# Side-chain changes in a minibinder against a Bacteroidota N-acetyltransferase

This site on an N-acetyltransferase from Bacteroidota posed a mixed chemical problem. Aromatic and aliphatic side chains lay beside charged groups and strand backbone, so a binder had to cover greasy surface while replacing the water it displaced from polar atoms.

Target sequence: MIRIAVQDDYSHLIDIWLEASIKAHHFIDSSFWINSAQKMKDIYLPSSKTWILEDESNSIKGFVSVVDDHIAALFISPAHQAEGYGSALLQFIKTKCDQLSLNVYALNEQAIHFYQKHGFRIIEEMLDENTGATDCRMEWKQKYI

Starting binder: QPMTRAEALDEVEDLLIQMVALAQAGKTDSPEFKALRAQLRELARENGMEQYLTEGDGEEEVRAIPVRIWQEYFKQ

Predicted starting complex, target first:
Amino acid sequence: MIRIAVQDDYSHLIDIWLEASIKAHHFIDSSFWINSAQKMKDIYLPSSKTWILEDESNSIKGFVSVVDDHIAALFISPAHQAEGYGSALLQFIKTKCDQLSLNVYALNEQAIHFYQKHGFRIIEEMLDENTGATDCRMEWKQKYI
Amino acid sequence: QPMTRAEALDEVEDLLIQMVALAQAGKTDSPEFKALRAQLRELARENGMEQYLTEGDGEEEVRAIPVRIWQEYFKQ
Repeated sequence: MIRIAVQDDYSHLIDIWLEASIKAHHFIDSSFWINSAQKMKDIYLPSSKTWILEDESNSIKGFVSVVDDHIAALFISPAHQAEGYGSALLQFIKTKCDQLSLNVYALNEQAIHFYQKHGFRIIEEMLDENTGATDCRMEWKQKYI
Repeated sequence: QPMTRAEALDEVEDLLIQMVALAQAGKTDSPEFKALRAQLRELARENGMEQYLTEGDGEEEVRAIPVRIWQEYFKQ
């Protein structure tokens, strides 16, 4: 089931975020993610709206964090990927917004494929000067025609 | 000696943590908050990070600045 995150959840969300980010971003030194983990917990997660997907045993499988119409984070625990949890969280957010944007590294091909399958399109590519990697801005709009 | 972008981000984040704590205590009009705010704005100017600053009051600053940074520095 999907629920709003509370402060007591943040340590667990950071564990998911860190493990998933390191696994997905082999082209970026893992120290980038490790050094950011405490700040993600203390500054960035509290500044967003975050929903958690969990099973009947209250085991957290993943989360989505949004700021306005921007998906800042969508992460599934690596042990539970490819079980439809990412699609469930994304469909949930689509019920709340008429359009969505996000940024994804160009080399994170699995994420790009996932978002394209769900109706997102790449609209811009640029150099991320913080990591030296290329990133993509992707967008989705609700269809009313 | 000039800071790297990563070093500048760490310093901005450290200032934000302190400003958030003061804002939660209702002290955005305090000399301590104003000094941290001035340091943050100077650091941002010196390191090309002015785009994350806001013209809002102290409570809006501690809310809006992290949002702008997240969208730039932490991608999927």

The 76-residue minibinder met the target through its first and third helices and a short C-terminal loop. Each mutant was built on the best design so far, called the reference. All structures and outcomes here were computed, and none was measured at the bench.

## 1. V62→L/F74→Y

V62→L/F74→Y was predicted to bind more tightly than the start and became the reference. In the terminal loop, tyrosine kept the phenylalanine's contacts with the target's F32, S36, M40 and Y44 and added a hydrogen bond to S36. That bond was a plausible contributor, although its effect was not separated from that of position 62 in helix 3, where neither side chain touched the target steadily.

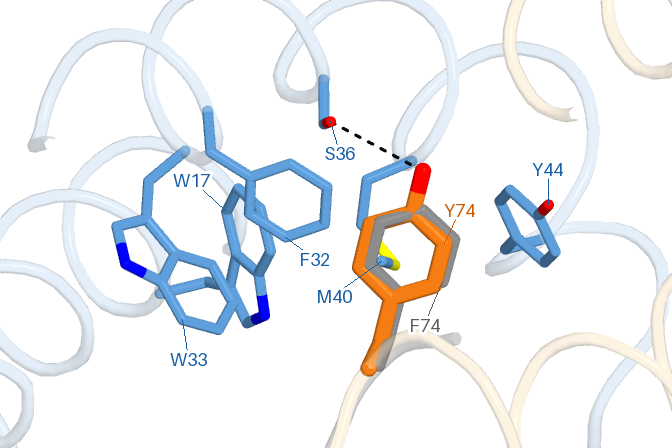
F74→Y near the target's F32, S36, M40 and Y44, with the old side chain gray, the new one orange and target residues blue. Only one of the repeated predictions is pictured each time, with dashes for its possible hydrogen bonds; the discussion ignores those that don't recur across predictions.

## 2. R5→K/D14→R

Predicted affinity decreased with R5→K/D14→R, both in helix 1. K5 only grazed the target's N130, against which arginine had rested. D14 had formed a salt bridge with the target's K39, whereas R14 found no lasting partner. A positive charge near that lysine was probably unhelpful, though either change could have contributed.

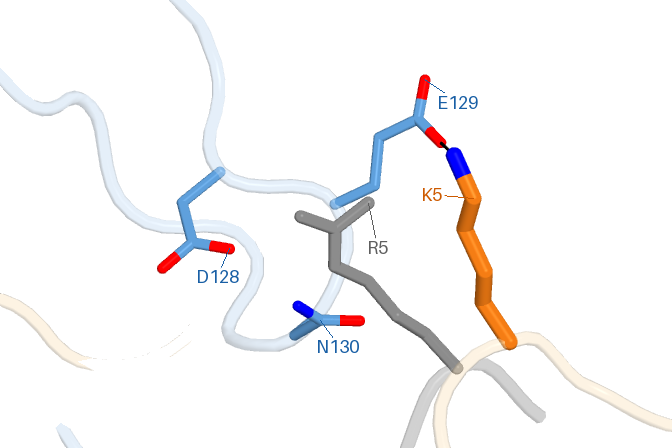
R5→K beside the target's D128, E129 and N130.

## 3. L16→Q/Y74→L

L16→Q/Y74→L was predicted to impair binding severely, and the binder could no longer be placed reliably. L16 in helix 1 had touched the target's I43, and Y74 had lain among its F32, M40 and Y44. Making one nonpolar contact polar while shrinking another may have cost too much together.

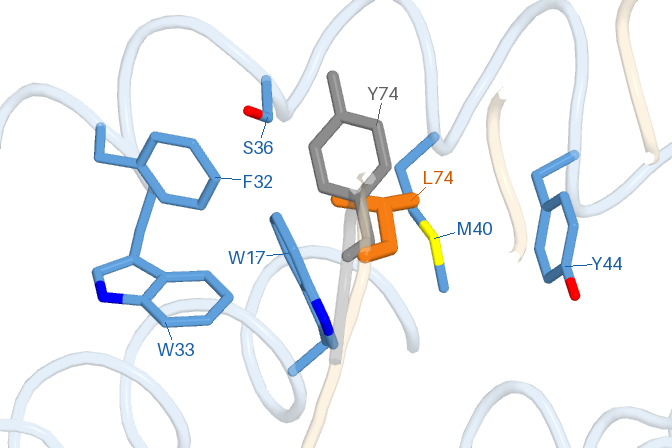
Y74→L among the target's F32, S36, M40 and Y44.

## 4. I17→M/Q76→H

With I17→M/Q76→H, the modelled interaction got much weaker and its geometry became uncertain. I17 in helix 1 had leaned against the target's K39, D42 and I43. The terminal Q76 had hydrogen-bonded to the target's Y115 and I71 backbone, while its own backbone paired with N103 and Y105. A histidine ring might not reproduce the reach of glutamine's amide.

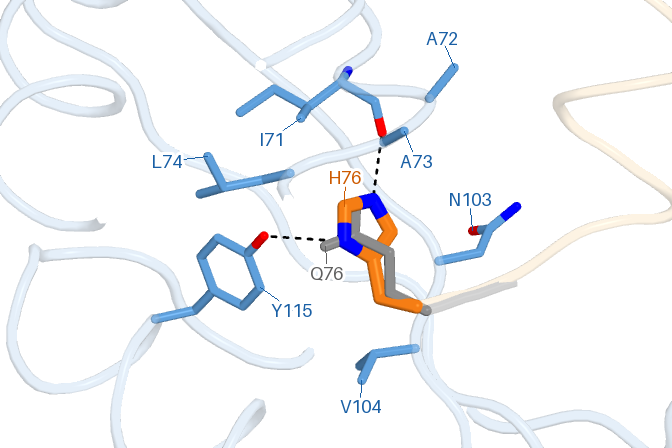
Q76→H near the target's I71, A73, V104 and Y115.

## 5. R63→L/Q71→N/Q76→E

The predicted effect of R63→L/Q71→N/Q76→E was strongly negative, leaving no dependable binding mode. In helix 3, leucine could not replace R63's hydrogen bond to the target's S47, and asparagine shortened the side chain that had met the target's H70. Glutamate at 76 kept glutamine's shape but lacked its side-chain donor, a likely problem beside the target's I71 backbone.

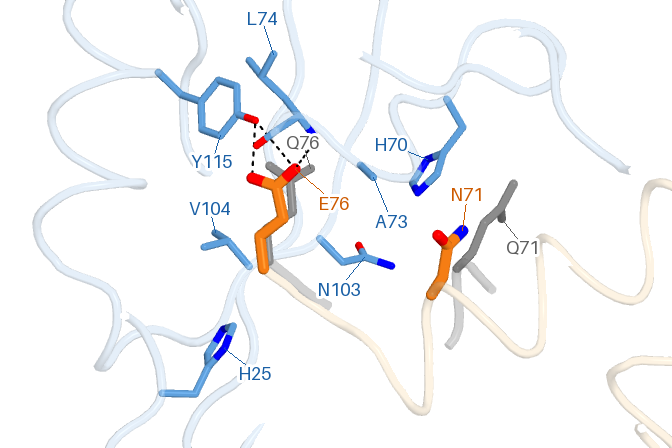
Q76→E and Q71→N with the target's H70, N103, V104 and Y115.

## 6. L9→T/D14→Y

L9→T/D14→Y was predicted to bind far more weakly, with no clear placement. In helix 1, L9 had only brushed the target's Y44, and D14 had paired with its K39. Those modest contacts hardly explained so large a loss. Threonine's poor fit to helices might have played a part.

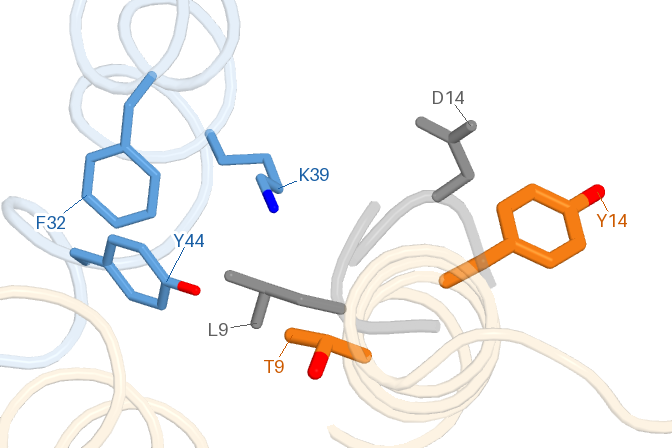
L9→T and D14→Y near the target's F32, K39 and Y44.

## 7. W70→F/Y74→F

Predicted affinity fell steeply for W70→F/Y74→F, and the complex was poorly defined. W70 in helix 3 had spanned the target's M40, Y44, S48, S65, A72 and A73. A smaller ring would probably underfill that space. The change at 74 also removed the hydroxyl that had bonded to the target's S36.

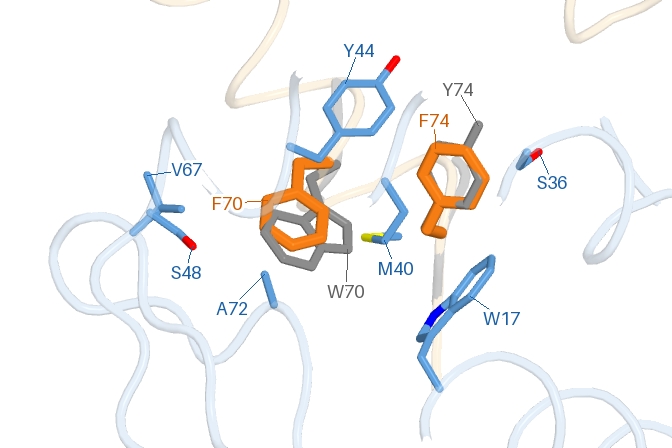
W70→F and Y74→F among the target's S36, M40, Y44, S48 and A72.

## 8. R5→K/E13→T

The modelled interaction got weaker with R5→K/E13→T. K5 still touched the target's N130. E13 in helix 1 had made a salt bridge to the target's K39 and a hydrogen bond to its Y44, but the short, neutral threonine merely touched K39. The binder's I17 and V20 also lost contacts, suggesting that helix 1 sat less snugly.

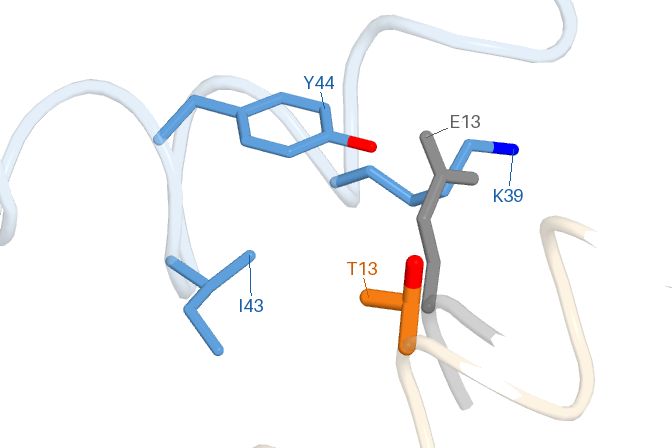
E13→T facing the target's K39, I43 and Y44.

## 9. I69→M/K75→F

I69→M/K75→F had a large negative predicted effect and gave no trustworthy arrangement. I69 in helix 3 had contacted the target's Y44. K75, in the terminal loop, had lain along the target's N103 and Y105 and formed salt bridges with its D128 and D135. Phenylalanine offered those acids no countercharge, a likely source of the loss.

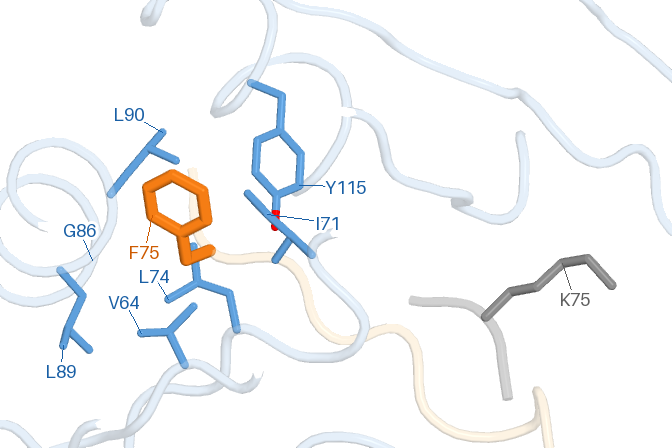
K75→F laid onto the earlier design's pose, with target residues including I71, L74 and Y115.

## 10. R5→K/Y74→F

R5→K/Y74→F was predicted to bind much more weakly, and its position on the target was unresolved. Both changes were conservative, altering a contact with the target's N130 and removing a hydrogen bond to its S36. The contacts did not account for the size of the drop, since the start had docked with F74 and other mutants had docked with K5.

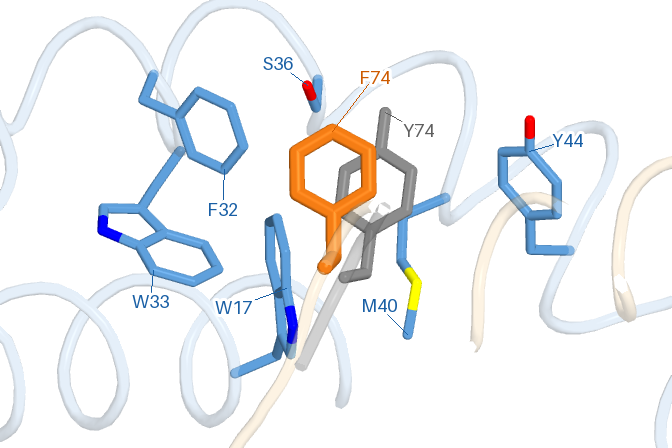
Y74→F near the target's F32, S36, M40 and Y44.

## 11. V12→M/I17→A/Y73→F

For V12→M/I17→A/Y73→F, predicted affinity decreased sharply and no reliable complex emerged. V12 in helix 1 had made no persistent target contact, and Y73 in helix 3 had only skimmed the target's F32 and Y105. Alanine trimmed the side chain facing the target's K39, D42 and I43, but the bulkier M12 might equally have disturbed the binder's own packing.

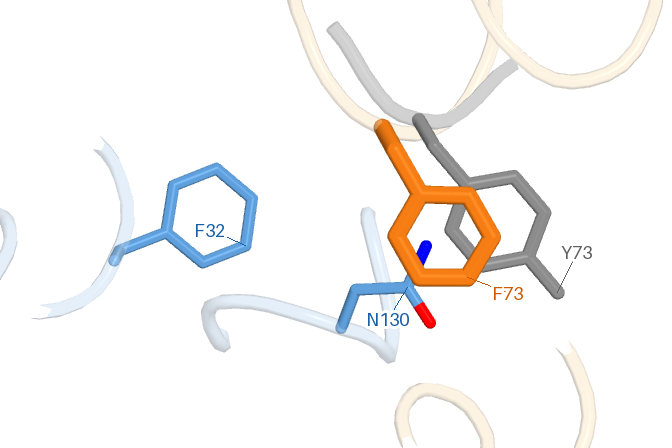
Y73→F near the target's F32 and N130.

## 12. Y74→F/K75→L

Y74→F/K75→L was predicted to impair binding greatly, leaving the docking uncertain. The terminal loop gave up both the hydroxyl that had reached the target's S36 and the charge that had met its D128 and D135. Leucine could mimic lysine's hydrocarbon stem but not its salt bridges.

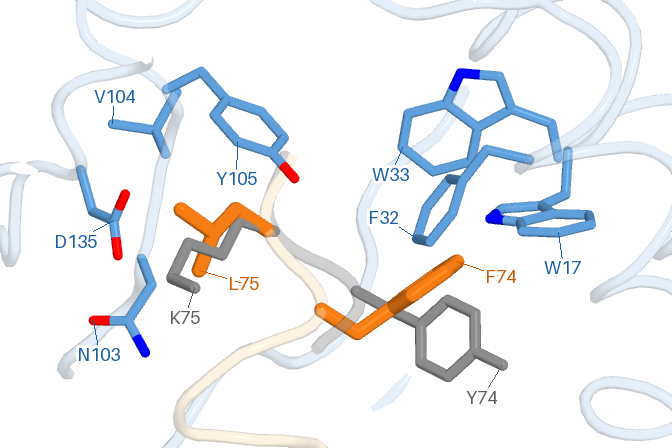
K75→L and Y74→F with the target's F32, N103, Y105 and D135.

## 13. W70→I/K75→E/Q76→N

The modelled interaction became far weaker with W70→I/K75→E/Q76→N, which lacked a credible placement. Isoleucine removed the broad ring beside the target's M40 and Y44, glutamate put an acid where its D128 and D135 had met a base, and asparagine shortened the reach toward its Y115. Any of these could have been enough.

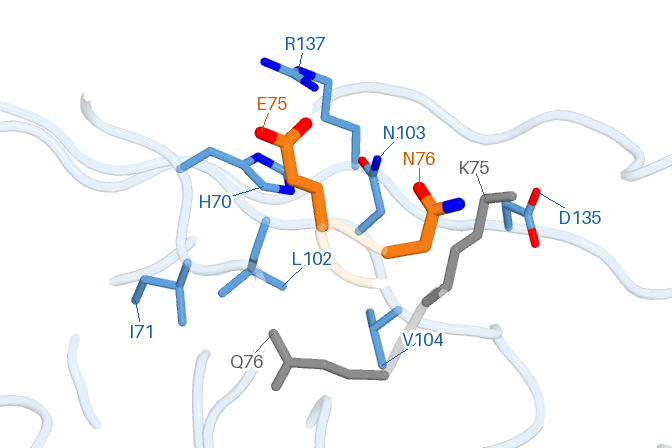
Q76→N and K75→E laid onto the earlier design's pose, near the target's I71, N103, D135 and R137.

## 14. R5→Q/Y74→K

R5→Q/Y74→K left predicted affinity about the same, and the reference stayed. Q5 hydrogen-bonded to the target's N130. K74 retained only the contact with the target's Y44, while the binder's Q71 gained a hydrogen bond to the target's V67 backbone. These gains may have offset the losses. In this combination at least, position 74 needed neither a ring nor a hydroxyl.

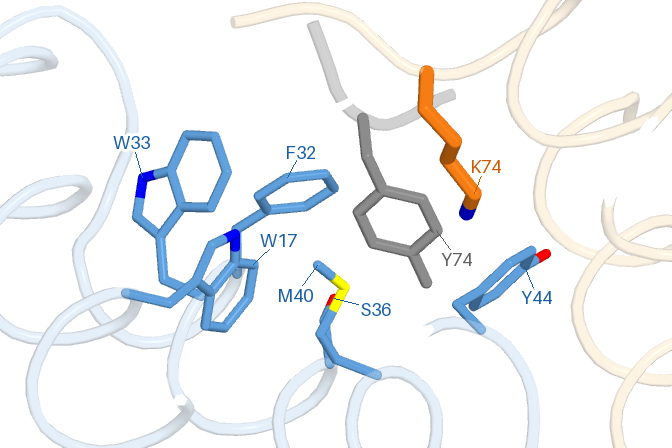
Y74→K among the target's F32, S36, M40 and Y44.

## 15. V67→I/K75→A

The predicted effect of V67→I/K75→A was heavily negative, with no well-defined complex. The binder's V67 in helix 3 had touched the target's S47 and V67, and isoleucine might have crowded them. Alanine at 75 removed both the long stem and the charge, again leaving the target's aspartates without their partner.

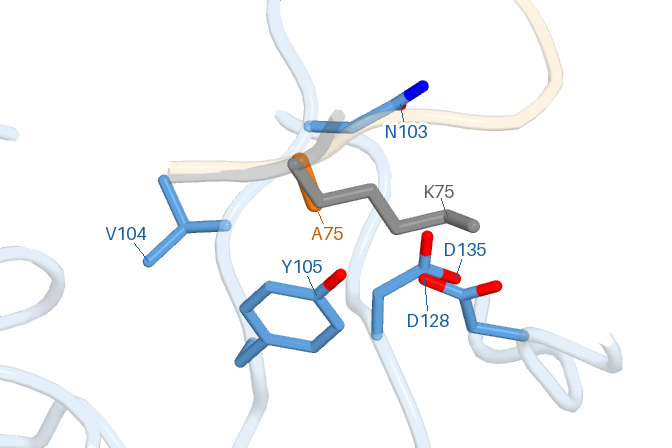
K75→A beside the target's N103, Y105, D128 and D135.

## 16. D10→N/P66→T

D10→N/P66→T was predicted to improve binding and became the reference. In helix 1, N10 hydrogen-bonded to the target's K39 in place of a salt bridge. T66 kept proline's contact with the target's Y44 but not those with I43 and S47. The binder's R63 gained a salt bridge to the target's D68, and Q71 a hydrogen bond to its H70. Removing proline may have let helix 3 settle differently, though neither change was tested alone.

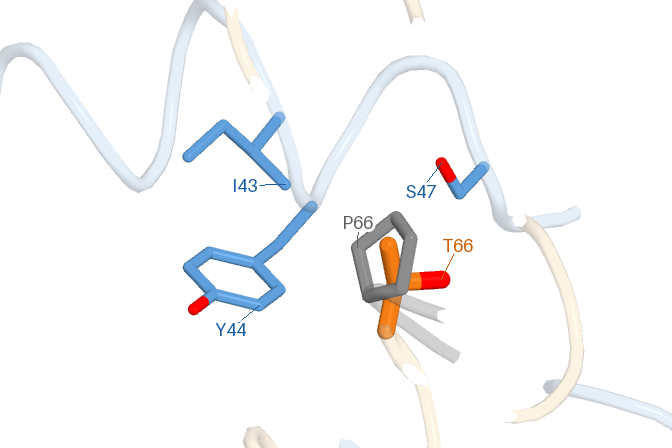
P66→T near the target's I43, Y44 and S47.

## 17. V67→T/Q71→L

Predicted binding was essentially unchanged by V67→T/Q71→L, which was not kept. T67 still met the target's V67. L71 traded the hydrogen bond to the target's H70 for nonpolar contact with H70 and A72. Its backbone bond to the target's N103 survived, which may explain why a very different side chain was tolerated.

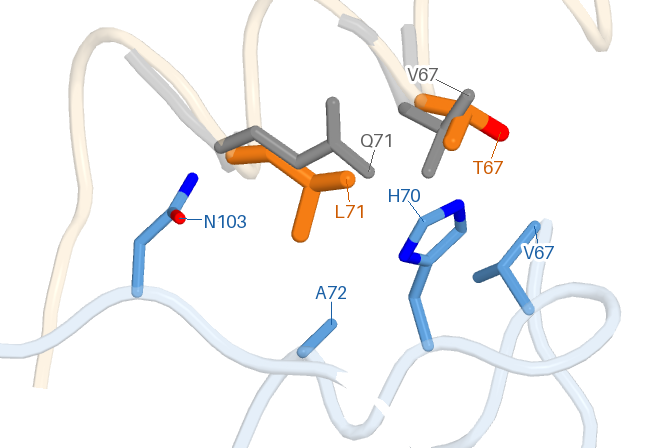
Q71→L and V67→T with the target's V67, H70, A72 and N103.

## 18. N10→K/K75→N

N10→K/K75→N was predicted to bind more weakly. K10 lost the hydrogen bond to the target's K39 and brought a like charge near it. N75 stayed against the target's N103 and Y105 and hydrogen-bonded to its D135, but the salt bridges were gone. A neutral donor seemed to be a partial substitute for lysine.

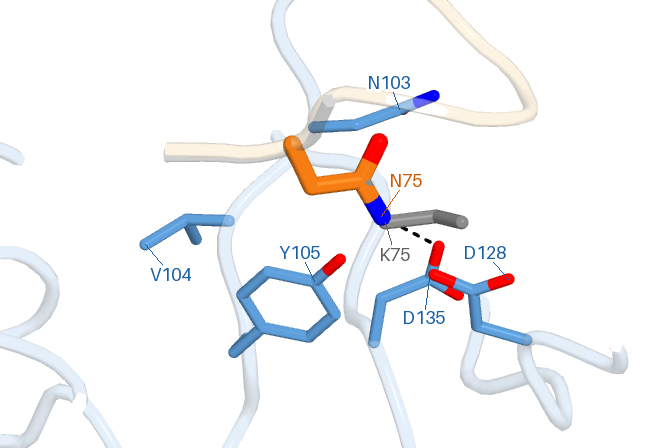
K75→N beside the target's N103, Y105, D128 and D135.

## 19. A6→M/I17→A/V67→A

Predicted affinity increased with A6→M/I17→A/V67→A, which became the reference. M6 in helix 1 reached the target's F32, which alanine had not, adding a nonpolar contact. A17 still touched the target's I43 but left K39, and A67 still touched the target's V67. The target's K39 regained a salt bridge with the binder's D14 while losing its bond to N10 and its salt bridge with E13. No change was isolated, but A17, also present in mutant 11, was evidently acceptable in this setting.

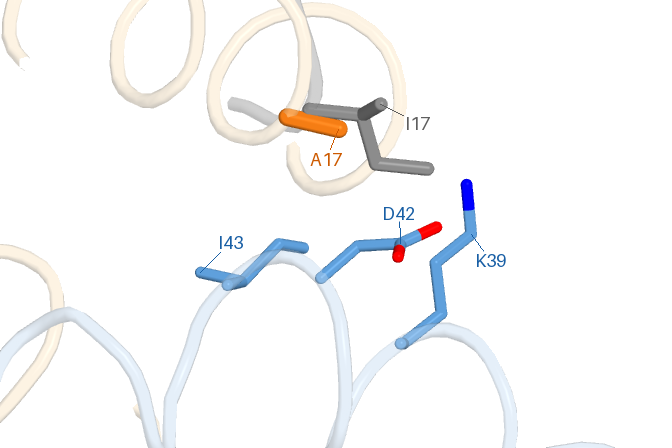
I17→A facing the target's K39, D42 and I43.

## The final design and what the target favored

Mutant 19 was the best design overall, with a confidently modelled interface and far tighter predicted binding than the start. It carried A6→M/D10→N/I17→A/V62→L/P66→T/V67→A/F74→Y.

Final binder: QPMTRMEALNEVEDLLAQMVALAQAGKTDSPEFKALRAQLRELARENGMEQYLTEGDGEEELRAITARIWQEYYKQ

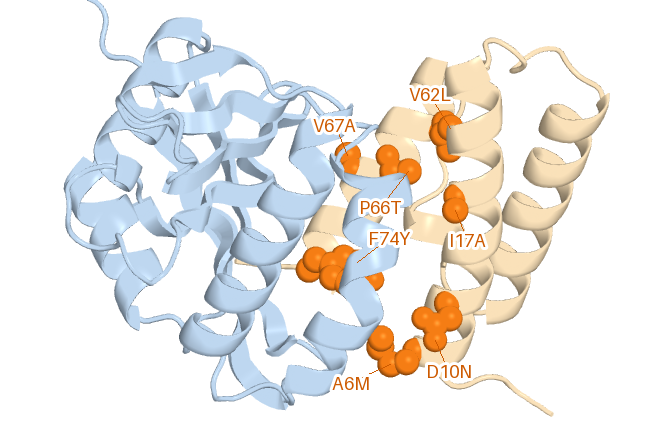
The final complex, with the target pale blue, the binder pale orange and side chains differing from the start as orange spheres.

Because changes always came in groups, the preferences at individual positions remained inferences. The predictions most consistently favored keeping three binder residues: the large ring of W70 against the target's M40 and Y44, the positive K75 between its D128 and D135, and the full-length amide of Q76 reaching its I71 backbone and Y115. Every mutant that altered one of these lost predicted affinity. Backbone hydrogen bonds from binder positions 71 and 76 to the target's N103 and Y105 completed this region.

Along helix 1, the predictions favored acids at 13 and 14 near the target's K39, nonpolar side chains at 16, 17 and 20 over its I43, and methionine at 6 against its F32. Tyrosine suited 74, although lysine was tolerated alongside Q5. The best design had threonine in place of proline at 66 and only alanine at 17 and 67, so extra bulk was unnecessary there.

The predictions argued against positive charges at 10 or 14, nonpolar or acidic residues at 75, and smaller side chains at 70. Even the conservative R5→K and Y74→F appeared only in mutants predicted to bind more weakly.